A minibinder against Smittium cytochrome c oxidase subunit 12

The target is mitochondrial cytochrome c oxidase subunit 12 from Smittium, or possibly one domain of it. The binder is a 76-residue miniprotein.

Target sequence: MTELKLNTPGYDGRFPQVNTSRRCYQNYVDYYRCILKQGEEYGPCKNLMKEFTSLCPVDWVTKWDEQREEGTFPFKLDD

Starting binder: SSSETEEELIARVERRMDEFQEIFSEHMEEQGEQELKKHYPDGEPGPVEEEFRKMMEEFFKELKSERIEEVKEELS

The site combines helical target residues (Q17, V18, S21, R22, Y25, W60, K63, W64) with loop residues (G10 to D12, R14, F15, P57, G71, T72, P74 to K76). All structures and outcomes here come from computational prediction, and real binding may differ. Each variant makes two replacements in the binder, starting from the best design so far, and is carried forward only if it improves on that design.

1. The first variant changes M to L at position 17, in the binder's first helix, and F to W at position 59, in its second. Neither old residue has dependable contacts, since the starting design cannot be placed with confidence. Predicted binding is enhanced, and both replacements are kept. L17 rests on target P74 and F75, and W59 on target S21, R22 and Y25. Together they probably give each helix a hydrophobic foothold.

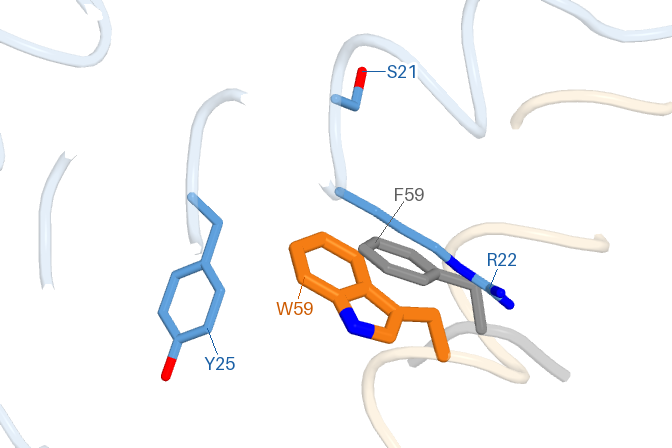
F to W at position 59 beside target S21, R22 and Y25, with the old side chain gray, the new one orange and target residues blue, as in all close-ups. These views use one predicted model apiece and draw its polar contacts as dashes; the text follows the consensus of the predictions, so the two can differ.

2. Next come E to I at position 51 and R to Q at position 67, both in the second helix. E51 lies against target F15, while R67 hydrogen-bonds to the backbone of target P74 and leans on F75 and K76. Predicted affinity falls far below the best design so far. No reliable pose remains. Glutamine may be too short to do the arginine's job, though isoleucine could share the blame.

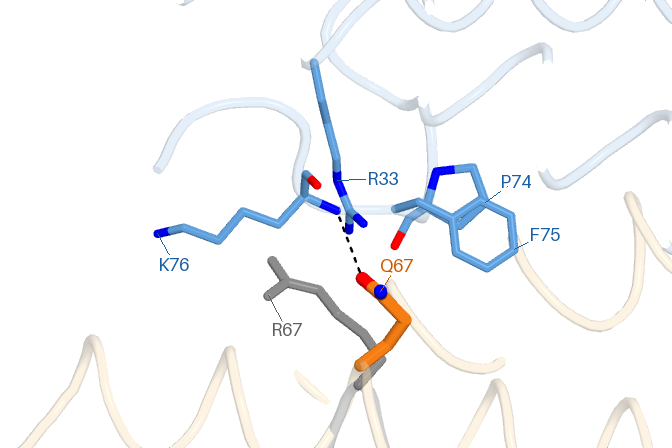
R to Q at position 67, with target R33, P74, F75 and K76.

3. This variant changes Y to V at position 40, a loop residue without consistent target contact, and R to E at position 67, which holds target P74 to K76. Following these replacements, predicted binding is greatly reduced. The binder again has no settled placement. A charged glutamate cannot donate a hydrogen bond to the target backbone, making it the likelier cause.

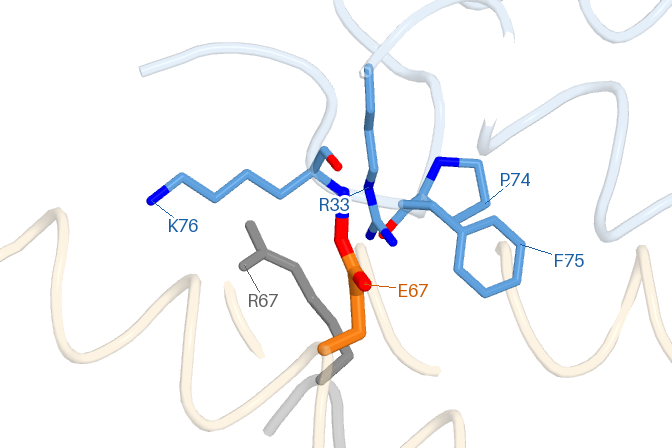
R to E at position 67, with target R33, P74, F75 and K76.

4. Here R to K at position 16 and H to G at position 27 are examined, both in the first helix. R16 touches target T72 and P74, and H27 touches target D59 and W60. Modelled binding is diminished. The pose becomes uncertain, perhaps because glycine removes a contacting ring and loosens the helix, or because lysine has less reach.

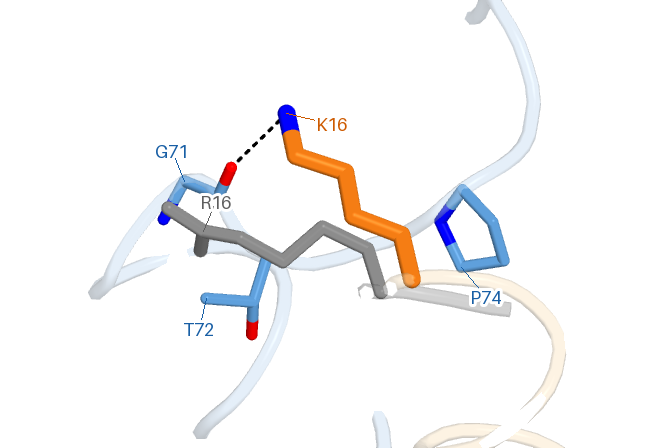
R to K at position 16, with target G71, T72 and P74.

5. The replacements are F to W at position 20 and F to E at position 52. Binder F20 sits among target Y25, W64 and F73 to F75, and F52 covers target Q17 and V18. Predicted affinity improves, and both are carried forward. The pose shifts: W20 meets target W60, K63, W64 and F75 and hydrogen-bonds to Q67. E52 keeps its neighbours and bonds to the backbone of target Q17, while binder R16 gains a bond to target T72. The larger ring and added hydrogen bonds may all contribute.

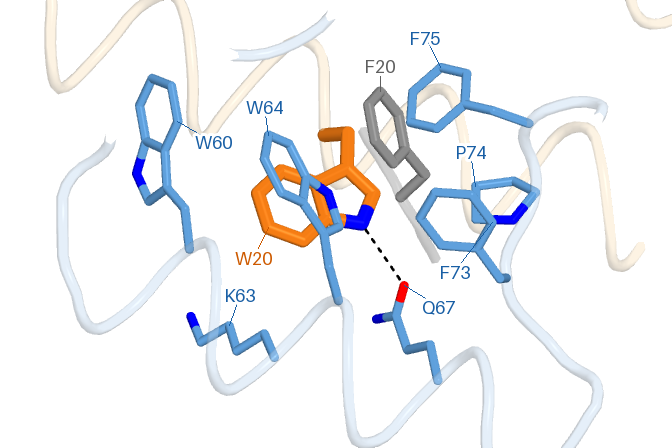
F to W at position 20, with target W60, K63, W64, Q67 and F73 to F75.

6. E to Q at position 52 is paired with E to D at position 70. Binder E52 bonds to the backbone of target Q17, and E70 only grazes target K76. After these replacements, computed binding is much weaker. Q52 touches target F15 and V18 and still bonds to Q17, and D70 rests on K76. Binder R16 loses its contact with target Q67 and its bond to T72, but the contacts do not clearly explain so large a drop.

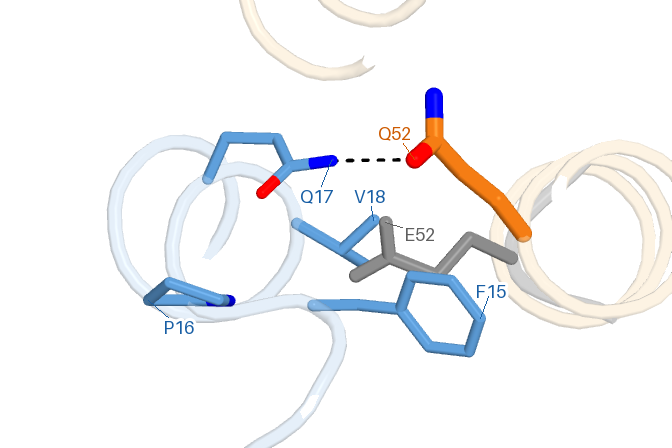
E to Q at position 52, with target F15 to V18.

7. Here the replacements are F to M at position 24, which lies on target W60 and W64, and E back to F at position 52, beside target Q17 and V18. Predicted binding is enhanced, and this becomes the best design so far. M24 keeps both tryptophans, and F52 adds target F15 in place of the hydrogen bond. Binder I23 gains target K63 and W64, although W20 leaves W60 and R16 loses its bond to T72. Flexible methionine may let the helix settle better.

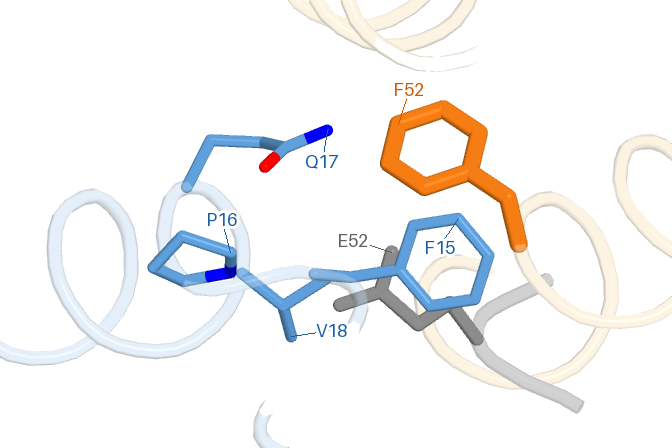
E to F at position 52, with target F15 to V18.

8. This variant changes E to S at position 35, which brushes target Q17, and M to E at position 55, which contacts target D12 and F15. Predicted affinity declines. S35 bonds to the backbone of target R14, but E55 touches only V18, and binder W59 loses target S21. The new bond apparently does not repay the lost packing in this setting.

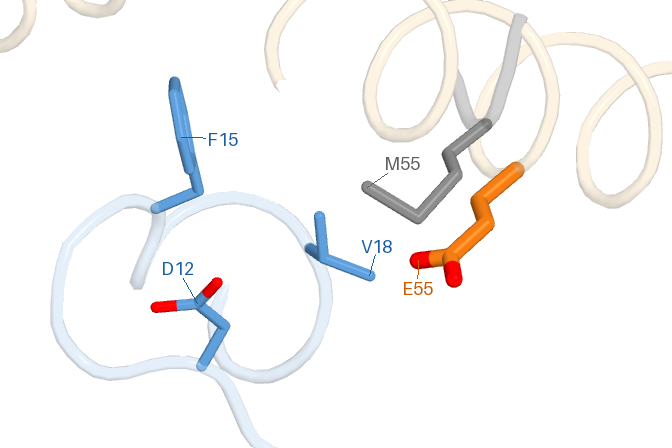
M to E at position 55, with target D12, F15 and V18.

9. L to A at position 17 comes with E to V at position 35. Binder L17 rests on target P74 and F75, whereas E35 hardly reaches target Q17. Following these replacements, predicted binding is sharply reduced. No dependable pose is found. Alanine is probably too small to cover the proline and phenylalanine rings.

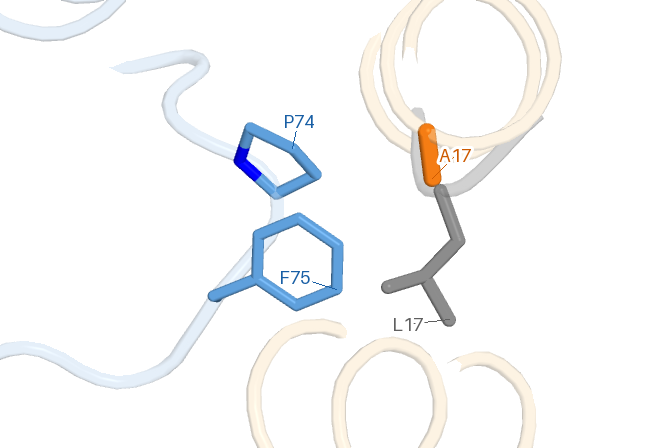
L to A at position 17, with target P74 and F75.

10. Here W to A at position 20 and F to P at position 52 are examined. Binder W20 now contacts target Y25, W64, P74 and F75, and F52 contacts target F15, Q17 and V18. Modelled binding is greatly diminished. A20 retains only F75 and P52 only F15, while binder I23 loses target K63 and W64. Removing two large rings likely hollows out the interface, and proline may also distort the second helix.

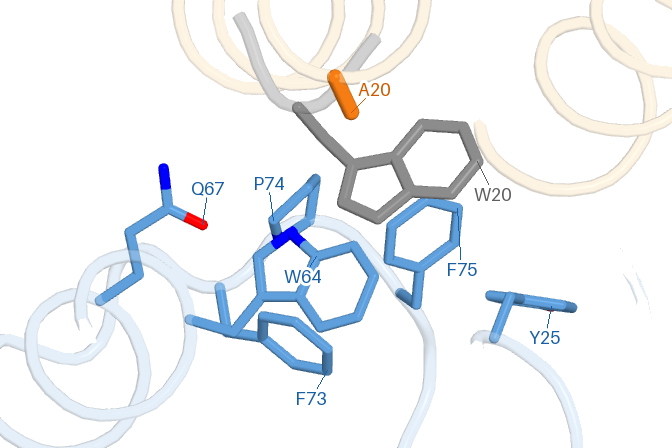
W to A at position 20, with target Y25, W64, Q67 and F73 to F75.

11. The replacements are R to M at position 16, next to target T72 and P74, and R to Y at position 67, on target P74 to K76. Predicted affinity declines from the best design so far. M16 keeps the same partners. Y67 bonds to the backbone of target P74 and K76 and touches L4, P74 and F75, but binder W59 and E70 lose target S21 and K76, respectively. Preserved backbone bonding may be why this loss is milder than with glutamine or glutamate.

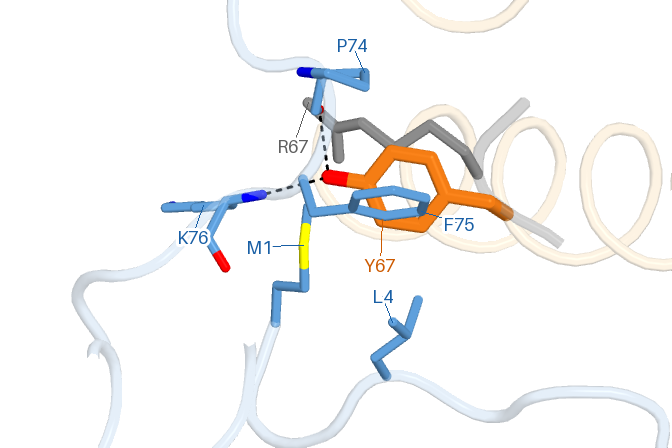
R to Y at position 67, with target M1, L4 and P74 to K76.

12. L to H at position 63 is paired with E to S at position 70. Binder L63 lies against target Y25 and F75, and E70 against target K76. With these replacements, computed binding is far weaker. The binder cannot be placed reliably. Polar histidine probably suits the two aromatic rings less well than leucine, and serine removes a charge complementary to the lysine.

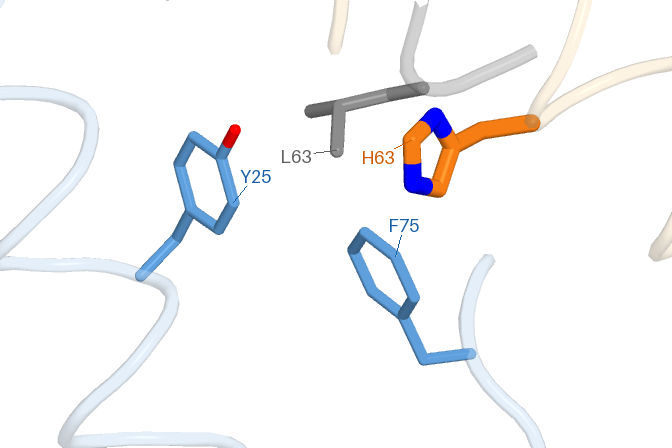
L to H at position 63, with target Y25 and F75.

13. Here I to M at position 23 and G to F at position 32 are examined, both in the first helix. Binder I23 touches target W60, K63, W64 and Q67, with a backbone hydrogen bond to W60, while G32 scarcely meets target Q17. Predicted binding is enhanced, and both are kept. M23 holds W60, K63 and W64 without the bond, F32 covers target F15 and Q17, and binder M55 gains target V18. A ring filling the space beside glycine is a plausible source of the gain.

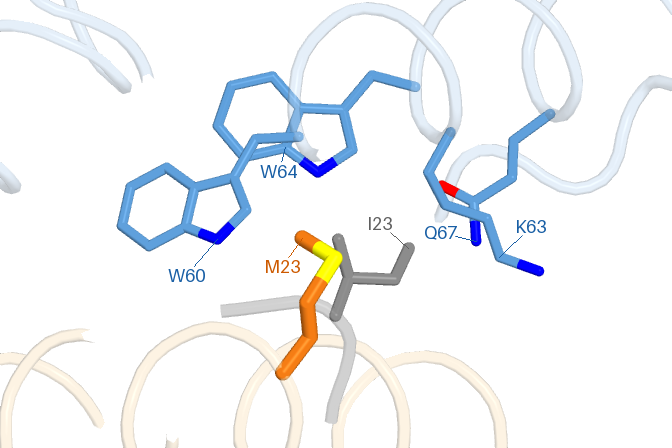
I to M at position 23, with target W60, K63, W64 and Q67.

14. This variant changes M to Q at position 55, on target F15 and V18, and R to K at position 67, on target P74 to K76. Predicted affinity drops steeply. Q55 keeps only F15 and K67 only F75. Binder W20 gains a bond to target Q67, but the bond to the P74 backbone is gone, suggesting that positive charge alone cannot stand in for arginine.

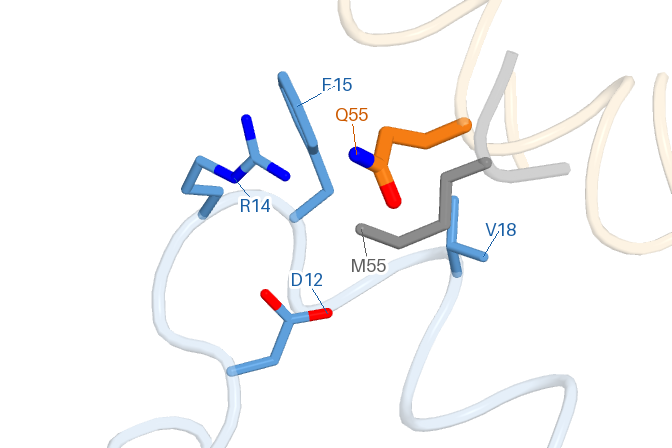
M to Q at position 55, with target D12, R14, F15 and V18.

15. L to Y at position 63 comes with R to A at position 67. Both old residues touch target F75, with L63 also on Y25 and R67 bonded to the P74 backbone. Following these replacements, predicted binding is greatly reduced. Y63 keeps Y25 and bonds to target Q26 but leaves F75, the only contact A67 retains. Binder W20 loses target P74 and W59 loses Y25, so the disturbance seems to spread across the interface.

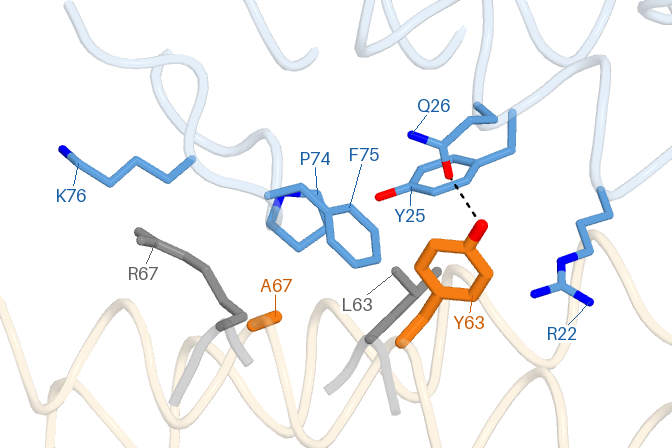
L to Y at position 63 and R to A at position 67, with target R22, Y25, Q26 and P74 to K76.

16. Here Q to H at position 31, which touches target Q17, and R to I at position 67, which holds target P74 to K76, are examined. Modelled binding is severely diminished. The pose is no longer trustworthy. Isoleucine's side chain cannot bond to the target backbone, a likely cause, though the histidine's effect cannot be separated out.

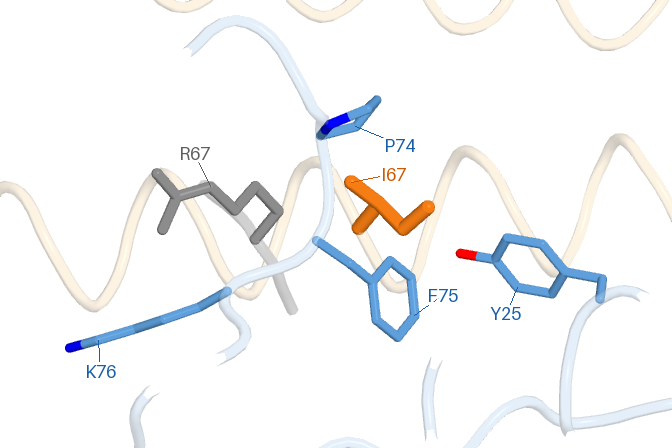
R to I at position 67, with target Y25 and P74 to K76.

17. The replacements are M back to F at position 24, on target W60 and W64, and Y to R at position 40, which just grazes target N7. Predicted affinity falls far below the best design so far. F24 touches target S21 and W60 but misses W64, R40 finds no lasting partner, and binder F32 loses target Q17. The rigid ring may fit here less well than methionine, or the binder's loop may need its tyrosine.

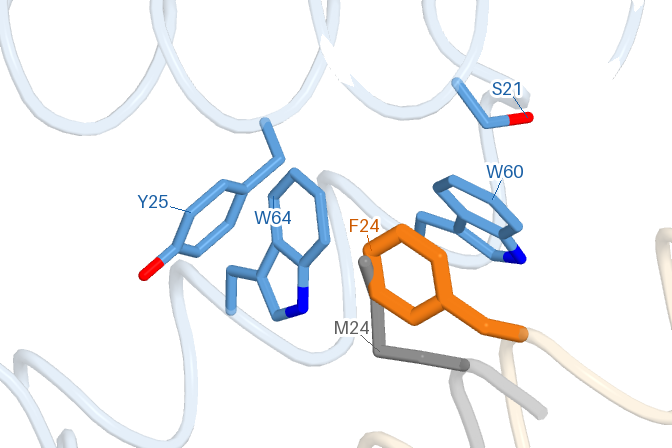
M to F at position 24, with target S21, Y25, W60 and W64.

18. V to K at position 48, in the binder's loop, is paired with M to E at position 55. Both old residues touch target F15, and M55 also touches V18. Following these replacements, predicted binding is enhanced, and both are carried forward. K48 only skims F15, but binder P47 now rests on it and E70 regains target K76. E55 keeps F15 and V18 despite lying near the like-charged target D12. Since the same glutamate accompanied a decline in variant 8, its effect probably depends on its surroundings, now including F32 and K48.

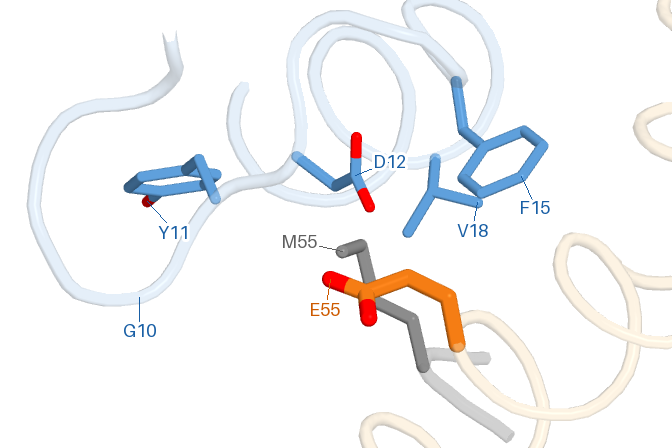
M to E at position 55, with target G10, Y11, D12, F15 and V18.

19. Here L to Q at position 17, on target P74 and F75, and F to H at position 52, on target F15 and V18, are examined. Predicted binding is greatly diminished. Q17 of the binder keeps target F75 and bonds to the P74 backbone, but H52 makes only glancing contact with target F15, Q17 and V18. Binder P47 loses target F15 and R67 loses F75. One added hydrogen bond seems a poor trade for the hydrophobic packing.

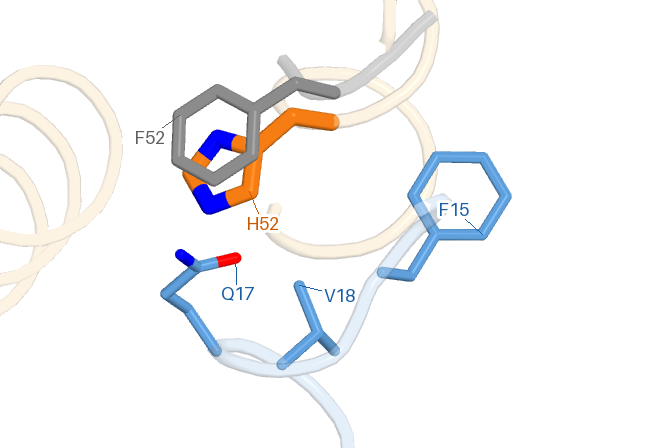
F to H at position 52, with target F15, Q17 and V18.

The best design overall is variant 18, which has a confidently modelled interface and far better predicted binding than the start. It carries L17, W20, M23, M24, F32, K48, E55 and W59, with position 52 restored to phenylalanine.

Final binder: SSSETEEELIARVERRLDEWQEMMSEHMEEQFEQELKKHYPDGEPGPKEEEFRKEMEEWFKELKSERIEEVKEELS

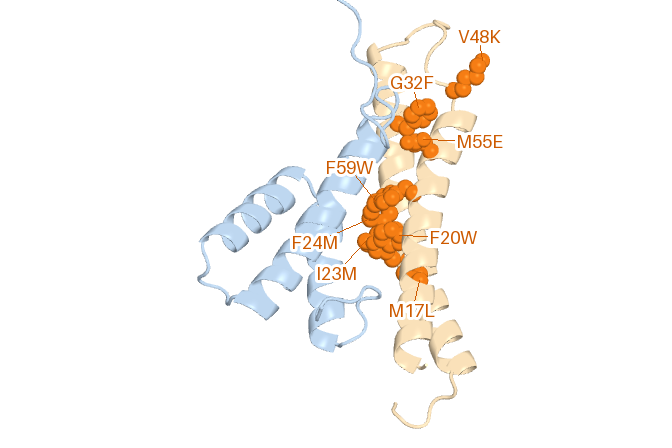
The whole final complex, with the target pale blue, the binder pale orange and side chains that differ from the start as orange spheres.

The predictions favor a binder that covers the target's exposed rings with large nonpolar side chains, though paired replacements leave each position's share uncertain. Around target Y25, W64, P74 and F75, they favor leucine at binder positions 17 and 63 and tryptophan at 20. Flexible methionines at 23 and 24 suit target W60 and W64, and tryptophan at 59 spans target S21, R22 and Y25. At the other end, phenylalanines at 32 and 52 cover target F15, Q17 and V18.

The most consistent polar preference is arginine at binder position 67, bonded to the backbone of target P74: every variant replacing it is predicted to bind less well. Binder glutamates at 51, 62 and 74 complete the modelled interface through salt bridges to target R14, R22 and K76, respectively.

The predictions argue against shrinking positions 17 or 20, putting polar side chains at 17 or 63, and placing proline or glycine in the contacting helices. Glutamate at 52 or 55 appears acceptable only in some settings, and a new hydrogen bond is generally not favored when it costs packing against the target's rings.